# Reviewing a nanobody design against Pantoea GrlR

The nanobody covered a surface of the Pantoea GrlR family regulatory protein built mostly from β-strands, where hydrophobic side chains lay among polar and charged ones.

Target sequence: MKDGLYVANFQSNNKGLGSGTVLVRNDAINGGDYAYYYQGRVLGAELRLRVKQYNRNALSIFGPLNDFHLILSINEHESNGYFLEGYVEEHPSFHLQVIAKKVSEIIV

Starting nanobody sequence: QVQLVESGGGVVQPGRSLRLSCAASGSTSDIVRMGWYRQAPGKQRELVASILVKKGKTNYADSVKGRFTISRDNSKNTMYLQMNSLKPEDTAVYYCYAFHVEEVGEFRYIFHDYWGQGTQVTVSS

Residues are numbered sequentially along each chain, without an antibody numbering scheme. All structures, and all verdicts on whether a change strengthened or weakened binding, came from computation rather than measurement.

In the starting model, the binder's CDR1 and CDR2 lay over target N75, E76, F83 and E85. Its long CDR3 reached from target F83 across Q97 and I99 to N9, Q11 and K15, and out to V7 and K101 through V103. Each variant was compared with the baseline, meaning the best design up to that point. Changes always refer to binder residues.

## 1. F107→Y

Changing F107→Y in CDR3 left predicted binding essentially unchanged. The phenylalanine had rested against target V7, K101, K102 and V103, with a backbone hydrogen bond to target N9. Tyrosine kept all of this except the K102 contact. Its hydroxyl found no partner, so it apparently did much the same job as the original ring. The starting design remained the baseline.

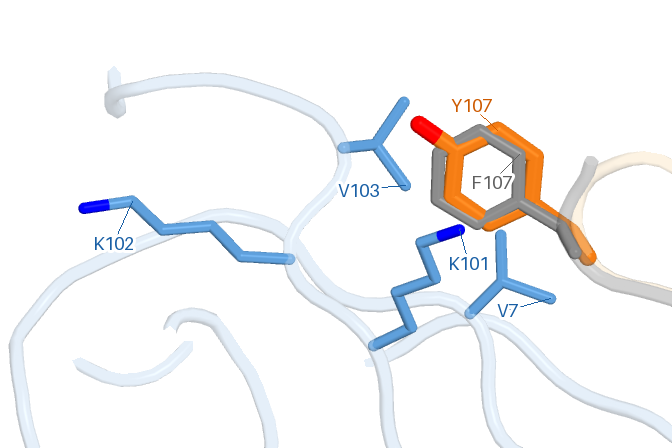
F107→Y beside target V7, K101, K102 and V103, with the old side chain in gray, the new one in orange and target residues in blue. Only one of the repeated predictions is pictured each time, with dashes for its possible hydrogen bonds; the text counts only contacts that most of the models share.

## 2. R33→A

With R33→A in CDR1, computed binding went down sharply. The arginine had formed a salt bridge with target E85, which alanine has neither the charge nor the reach to maintain. The variant could not be placed reliably on the target, suggesting that the long, positive side chain helped fix the binder's position. R33 was retained.

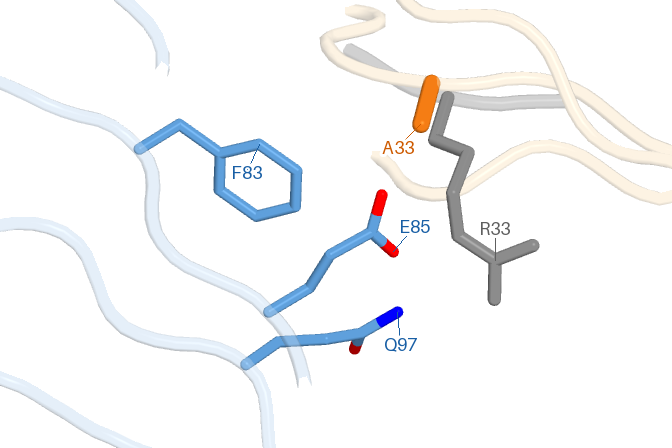
R33→A with target F83, E85 and Q97.

## 3. L52→I

The CDR2 change L52→I outperformed the baseline in silico. Both leucine and isoleucine lay against target N75 and F83, so the contacts alone did not explain the gain. Isoleucine is the same size but branches closer to the backbone, which may have given a better fit beside the F83 ring. This variant became the baseline.

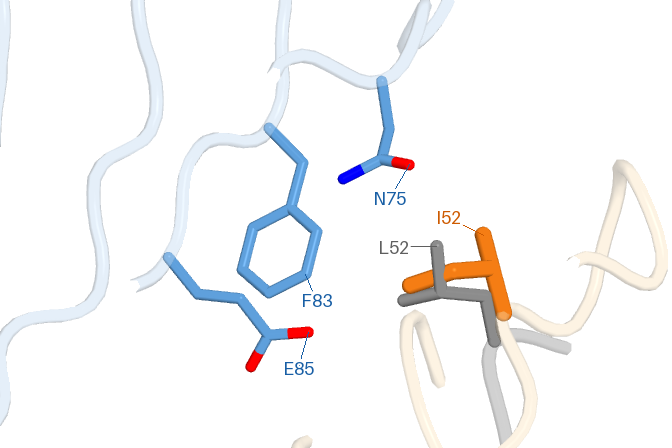
L52→I with target N75, F83 and E85.

## 4. F99→Y

Predicted affinity fell steeply with F99→Y in CDR3. Like phenylalanine, tyrosine leaned on target F83 and Q97, and it added hydrogen bonds to target Q11 and Q97. Elsewhere, binder F111 picked up target L17, while binder R33 lost the contact it made with target F83 in the baseline.

Accommodating the hydroxyl may have disturbed the packing around F83, and a partly buried polar group must also repay the cost of shedding water. The extra hydrogen bonds evidently did not compensate, and F99 stayed.

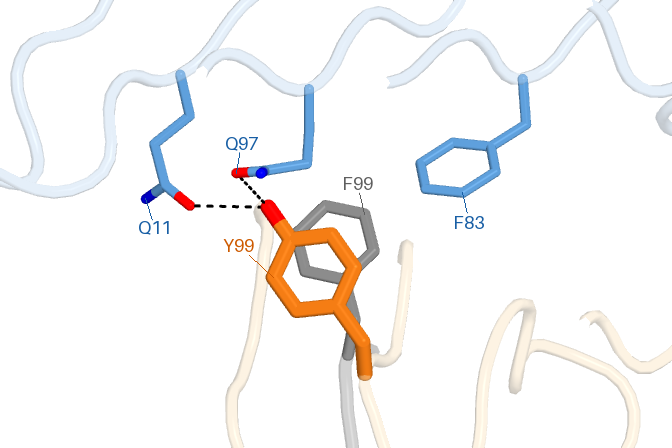
F99→Y with target Q11, F83 and Q97.

## 5. K54→Y

K54→Y in CDR2 was predicted to be harmless but no real help. The lysine had formed a salt bridge with E78, in a target loop. Tyrosine instead lay along target E76, H77 and E78 and hydrogen-bonded to the E78 backbone. Binder V32 also gained contact with target H77, and binder K57 formed a hydrogen bond to the backbone of target I74. The new interactions seem to have roughly balanced the lost charge pair, and the baseline was kept.

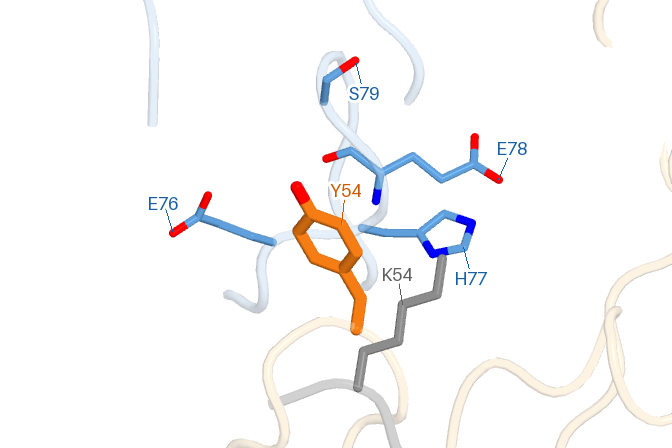
K54→Y with target E76, H77, E78 and S79.

## 6. F107→Q

Computed binding held about level after F107→Q in CDR3. Glutamine preserved the phenylalanine's contacts with target V7, K101 and V103 but lost the backbone hydrogen bond to target N9. Binder R33 meanwhile gained a hydrogen bond to target Q97. An aromatic ring therefore seemed dispensable here, perhaps because the carbon portion of glutamine could cover the same patch. The change was not adopted.

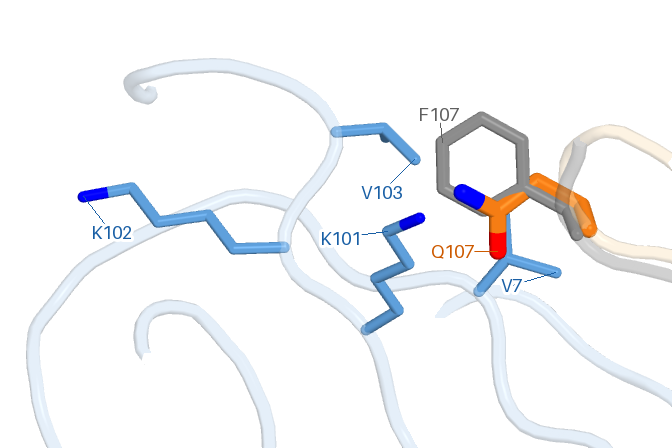
F107→Q with target V7, K101, K102 and V103.

## 7. F107→L and F111→T

Together, the CDR3 changes F107→L and F111→T were predicted to be very harmful, and no dependable binding arrangement emerged. F107 had covered target V7, K101 and V103 and bonded through its backbone to N9. F111 had spanned target N9, F10, Q11 and I99, a patch that a small, polar threonine would struggle to fill.

Since position 107 had tolerated tyrosine and glutamine, losing F111 was the likelier cause, although this variant did not separate the two. Neither change was kept.

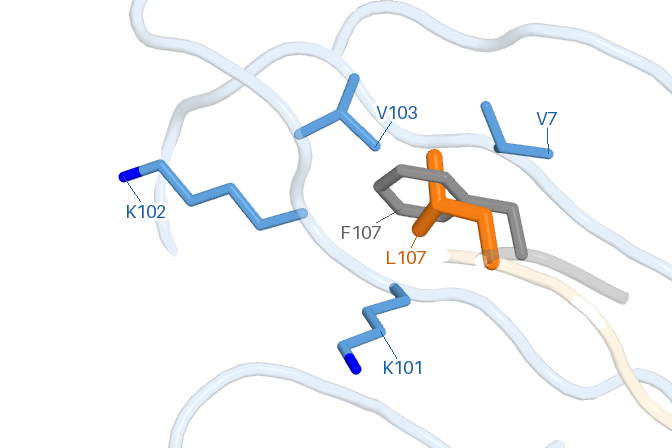
F107→L, one of the two changes, with target V7, K101, K102 and V103.

## 8. V32→Y

V32→Y in CDR1 underperformed badly in silico. The compact valine had touched target F83, next to the binder's R33. With tyrosine, the model no longer settled on a credible complex, so no new contacts could be assessed. The much larger ring may have lacked room at this part of the surface. Valine remained.

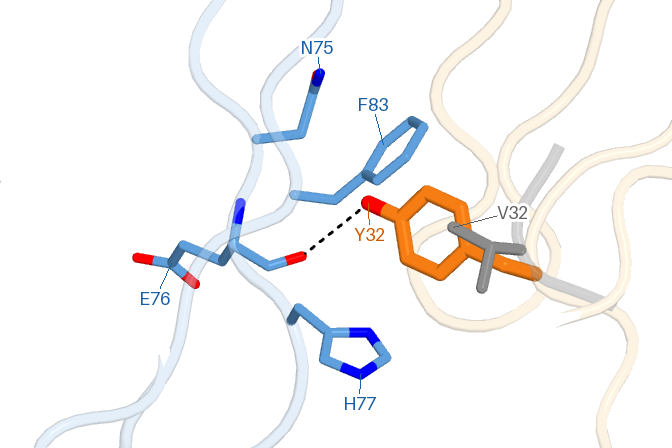
V32→Y with target N75, E76, H77 and F83.

## 9. K57→N and F111→V

Predicted binding was greatly reduced by K57→N in CDR2 combined with F111→V in CDR3. The binder's placement again became too uncertain to interpret. K57 had only grazed target S73, I74 and N75, whereas F111 had lain across target N9, F10, Q11 and I99.

Valine is hydrophobic but offers much less surface than phenylalanine. Together with variant 7, this pointed to a need for a broad side chain at 111, though that position was never changed alone. The baseline stood.

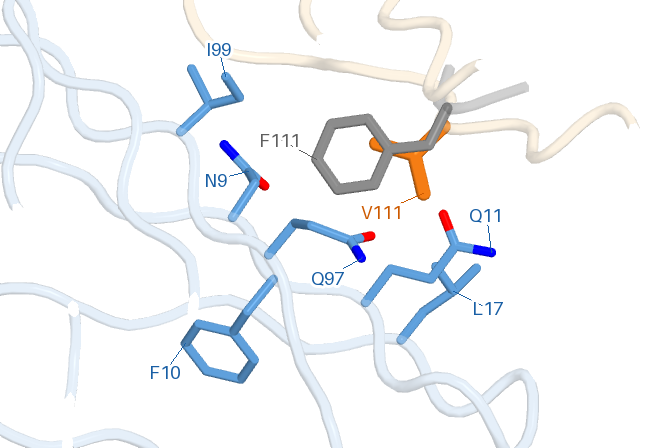
F111→V, one of the two changes, with target N9, F10, Q11, L17, Q97 and I99.

## 10. H112→T

Computed binding went up with H112→T in CDR3. Neither histidine nor threonine made a lasting contact with the target, and the only new interaction was a hydrogen bond from binder K57 to the target I74 backbone. That bond had also appeared in variant 5 without a net gain.

The benefit may have been indirect: threonine favors an extended backbone and could have steadied the stretch carrying binder F111 and D113, both of which engaged the target. T112 joined I52 in the new baseline.

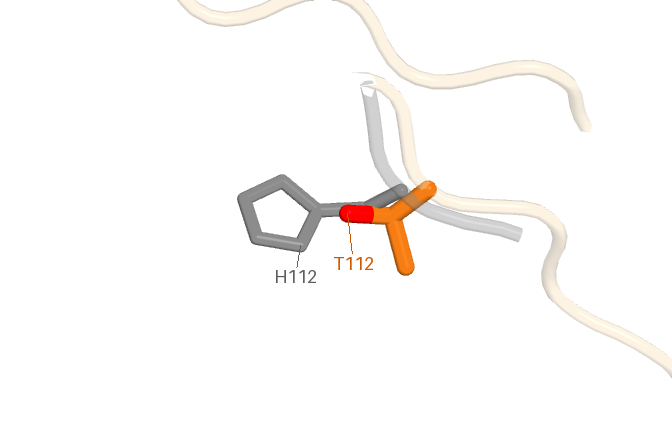
H112→T, with no target residue close enough to be drawn.

## 11. I52→W

I52→W in CDR2 brought a large fall in predicted affinity. Tryptophan retained the isoleucine's contacts with target N75 and F83, extended to E85 and hydrogen-bonded to N75. However, binder R33 lost target F83, binder F111 exchanged target N9 for Q97, and binder D113 lost its hydrogen bond to target Q11.

These effects reached well into CDR3, suggesting that the bulky ring shifted the binder's seating across the sheet. I52 was retained.

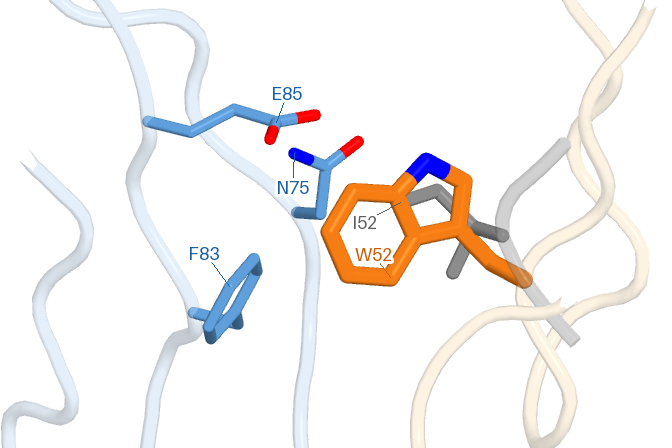
I52→W with target N75, F83 and E85.

## 12. I52→L

The CDR2 change I52→L underperformed the baseline in silico. Leucine still met target N75 and F83, but the hydrogen bond between binder K57 and the target I74 backbone disappeared. The result agreed with variant 3, now with T112 present, and supported the idea that shape mattered here even at equal size. Isoleucine stayed.

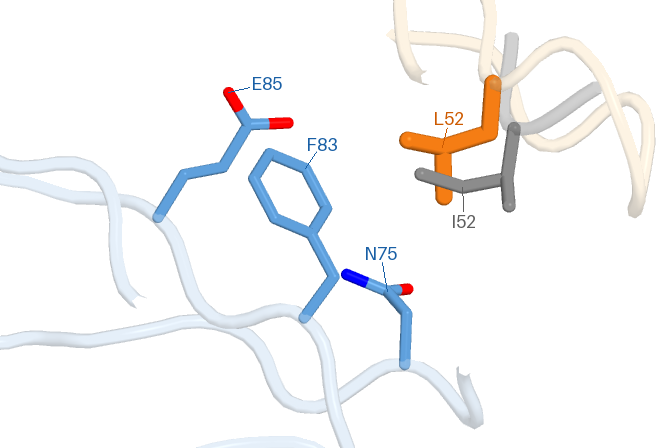
I52→L with target N75, F83 and E85.

## 13. F99→W

Predicted binding was reduced by F99→W in CDR3. Tryptophan kept the contacts with target F83 and Q97, reached target I99 and hydrogen-bonded to target Q11. Binder R33 also gained a hydrogen bond to target Q97. As with tyrosine, a larger, more polar ring added interactions without benefit, suggesting that the space suited plain phenylalanine better. The change was dropped.

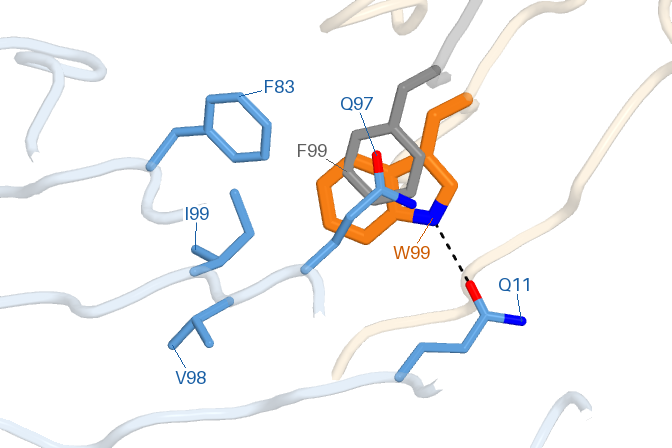
F99→W with target Q11, F83, Q97, V98 and I99.

## 14. F99→P

F99→P in CDR3 was predicted to be severely harmful. Proline still touched target F83 but no longer reached target Q97, which binder F111 now contacted. Binder R33 and I52 both lost target F83, and binder K57 lost its bond to the target I74 backbone.

Proline removes the aromatic surface and constrains the backbone, and either effect could have loosened the cluster around F83. Phenylalanine was kept, having outperformed both larger and smaller replacements.

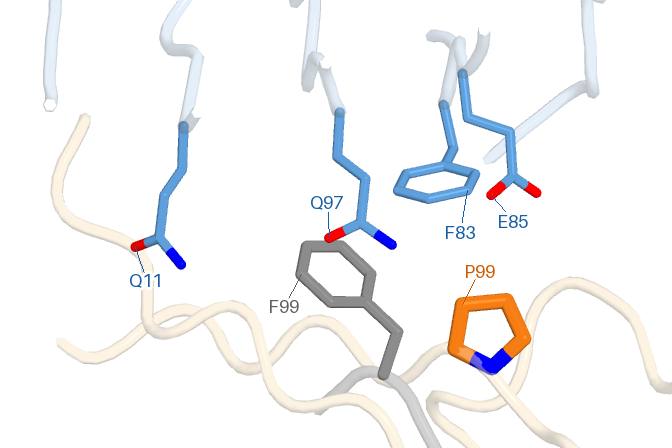
F99→P with target Q11, F83, E85 and Q97.

## 15. I52→V

Computed binding went down with I52→V in CDR2. Valine kept the contact with target N75 but fell short of target F83. It branches as isoleucine does but has one carbon fewer, so branching alone was apparently insufficient. With the leucine and tryptophan results, this suggested that the site needed both the shape and the reach of isoleucine, which remained in the baseline.

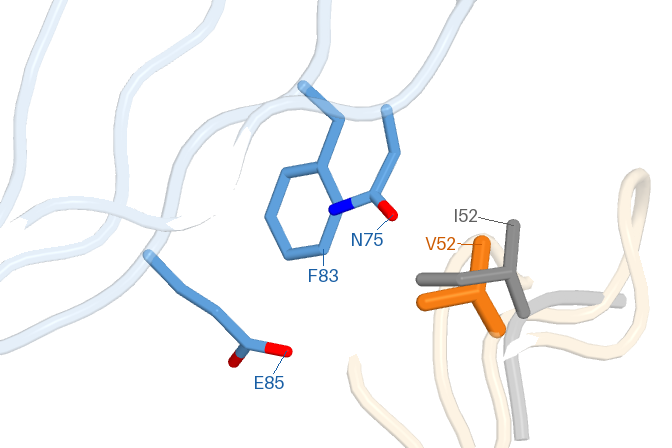
I52→V with target N75, F83 and E85.

## 16. V101→A and F107→Y

Predicted affinity rose when V101→A and F107→Y were combined in CDR3. Alanine kept the valine's contact with target I99. Tyrosine kept the phenylalanine's contacts with target V7, K101 and V103 and its backbone bond to target N9. Binder E106 gained a backbone hydrogen bond to target K101, and binder R33 bonded to target Q97, while the bond from binder K57 to target I74 was lost.

The smaller alanine may have let the loop settle closer to the sheet. F107→Y alone had been neutral, but on an earlier baseline, and V101→A was never tested alone, so the gain could be assigned only to the pair. Both changes were carried forward.

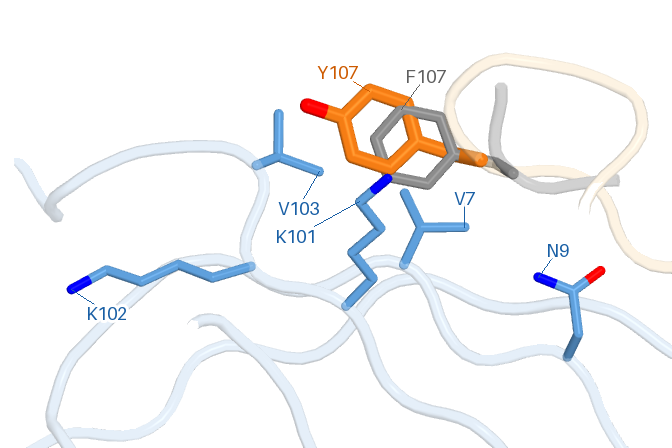
F107→Y, one of the two changes, with target V7, N9, K101, K102 and V103.

## The resulting design and what the target favors

The best design overall carried L52→I, V101→A, F107→Y and H112→T. It far outperformed the starting nanobody in silico, although confidence in its modelled interface was only moderate.

Final nanobody sequence: QVQLVESGGGVVQPGRSLRLSCAASGSTSDIVRMGWYRQAPGKQRELVASIIVKKGKTNYADSVKGRFTISRDNSKNTMYLQMNSLKPEDTAVYYCYAFHAEEVGEYRYIFTDYWGQGTQVTVSS

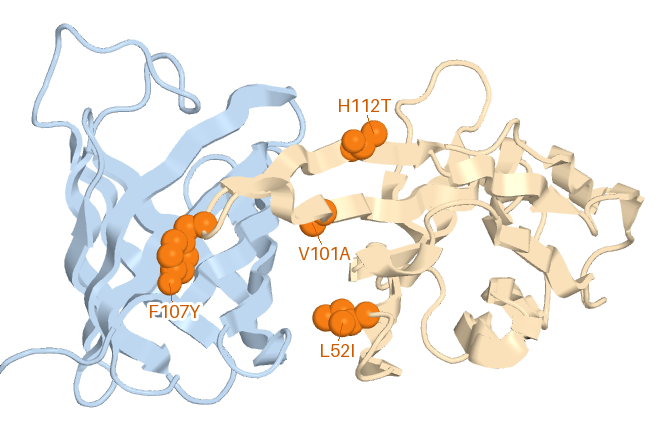
The whole final complex, with the target in pale blue, the binder in pale orange and side chains that differ from the start as orange spheres.

The predictions favored a close fit around target F83, supplied by a compact binder V32, an isoleucine at 52 and a phenylalanine at 99. They also favored the long, positive binder R33, which touched target F83, paired with E85 and bonded to Q97. Further along the sheet, target N9, F10, Q11 and I99 appeared to need a broad hydrophobic group such as binder F111, though that evidence came only from paired changes.

Other positions were more forgiving in the models. Binder position 107 accepted phenylalanine, tyrosine or glutamine, and position 54 accepted lysine or tyrosine. Alanine at 101 was favored in combination with Y107, as was threonine at 112 despite its lack of steady target contact. Salt bridges from binder K55, E103 and D113 to target E76, K101 and K15, respectively, were present in both the starting and final models, but were never tested directly.

The predictions argued against extra bulk at binder positions 32, 52 and 99, against shrinking 52, 99 or probably 111, and against removing R33. Around target F83, they consistently favored a well-fitted side chain over a larger one that offered more hydrogen bonds.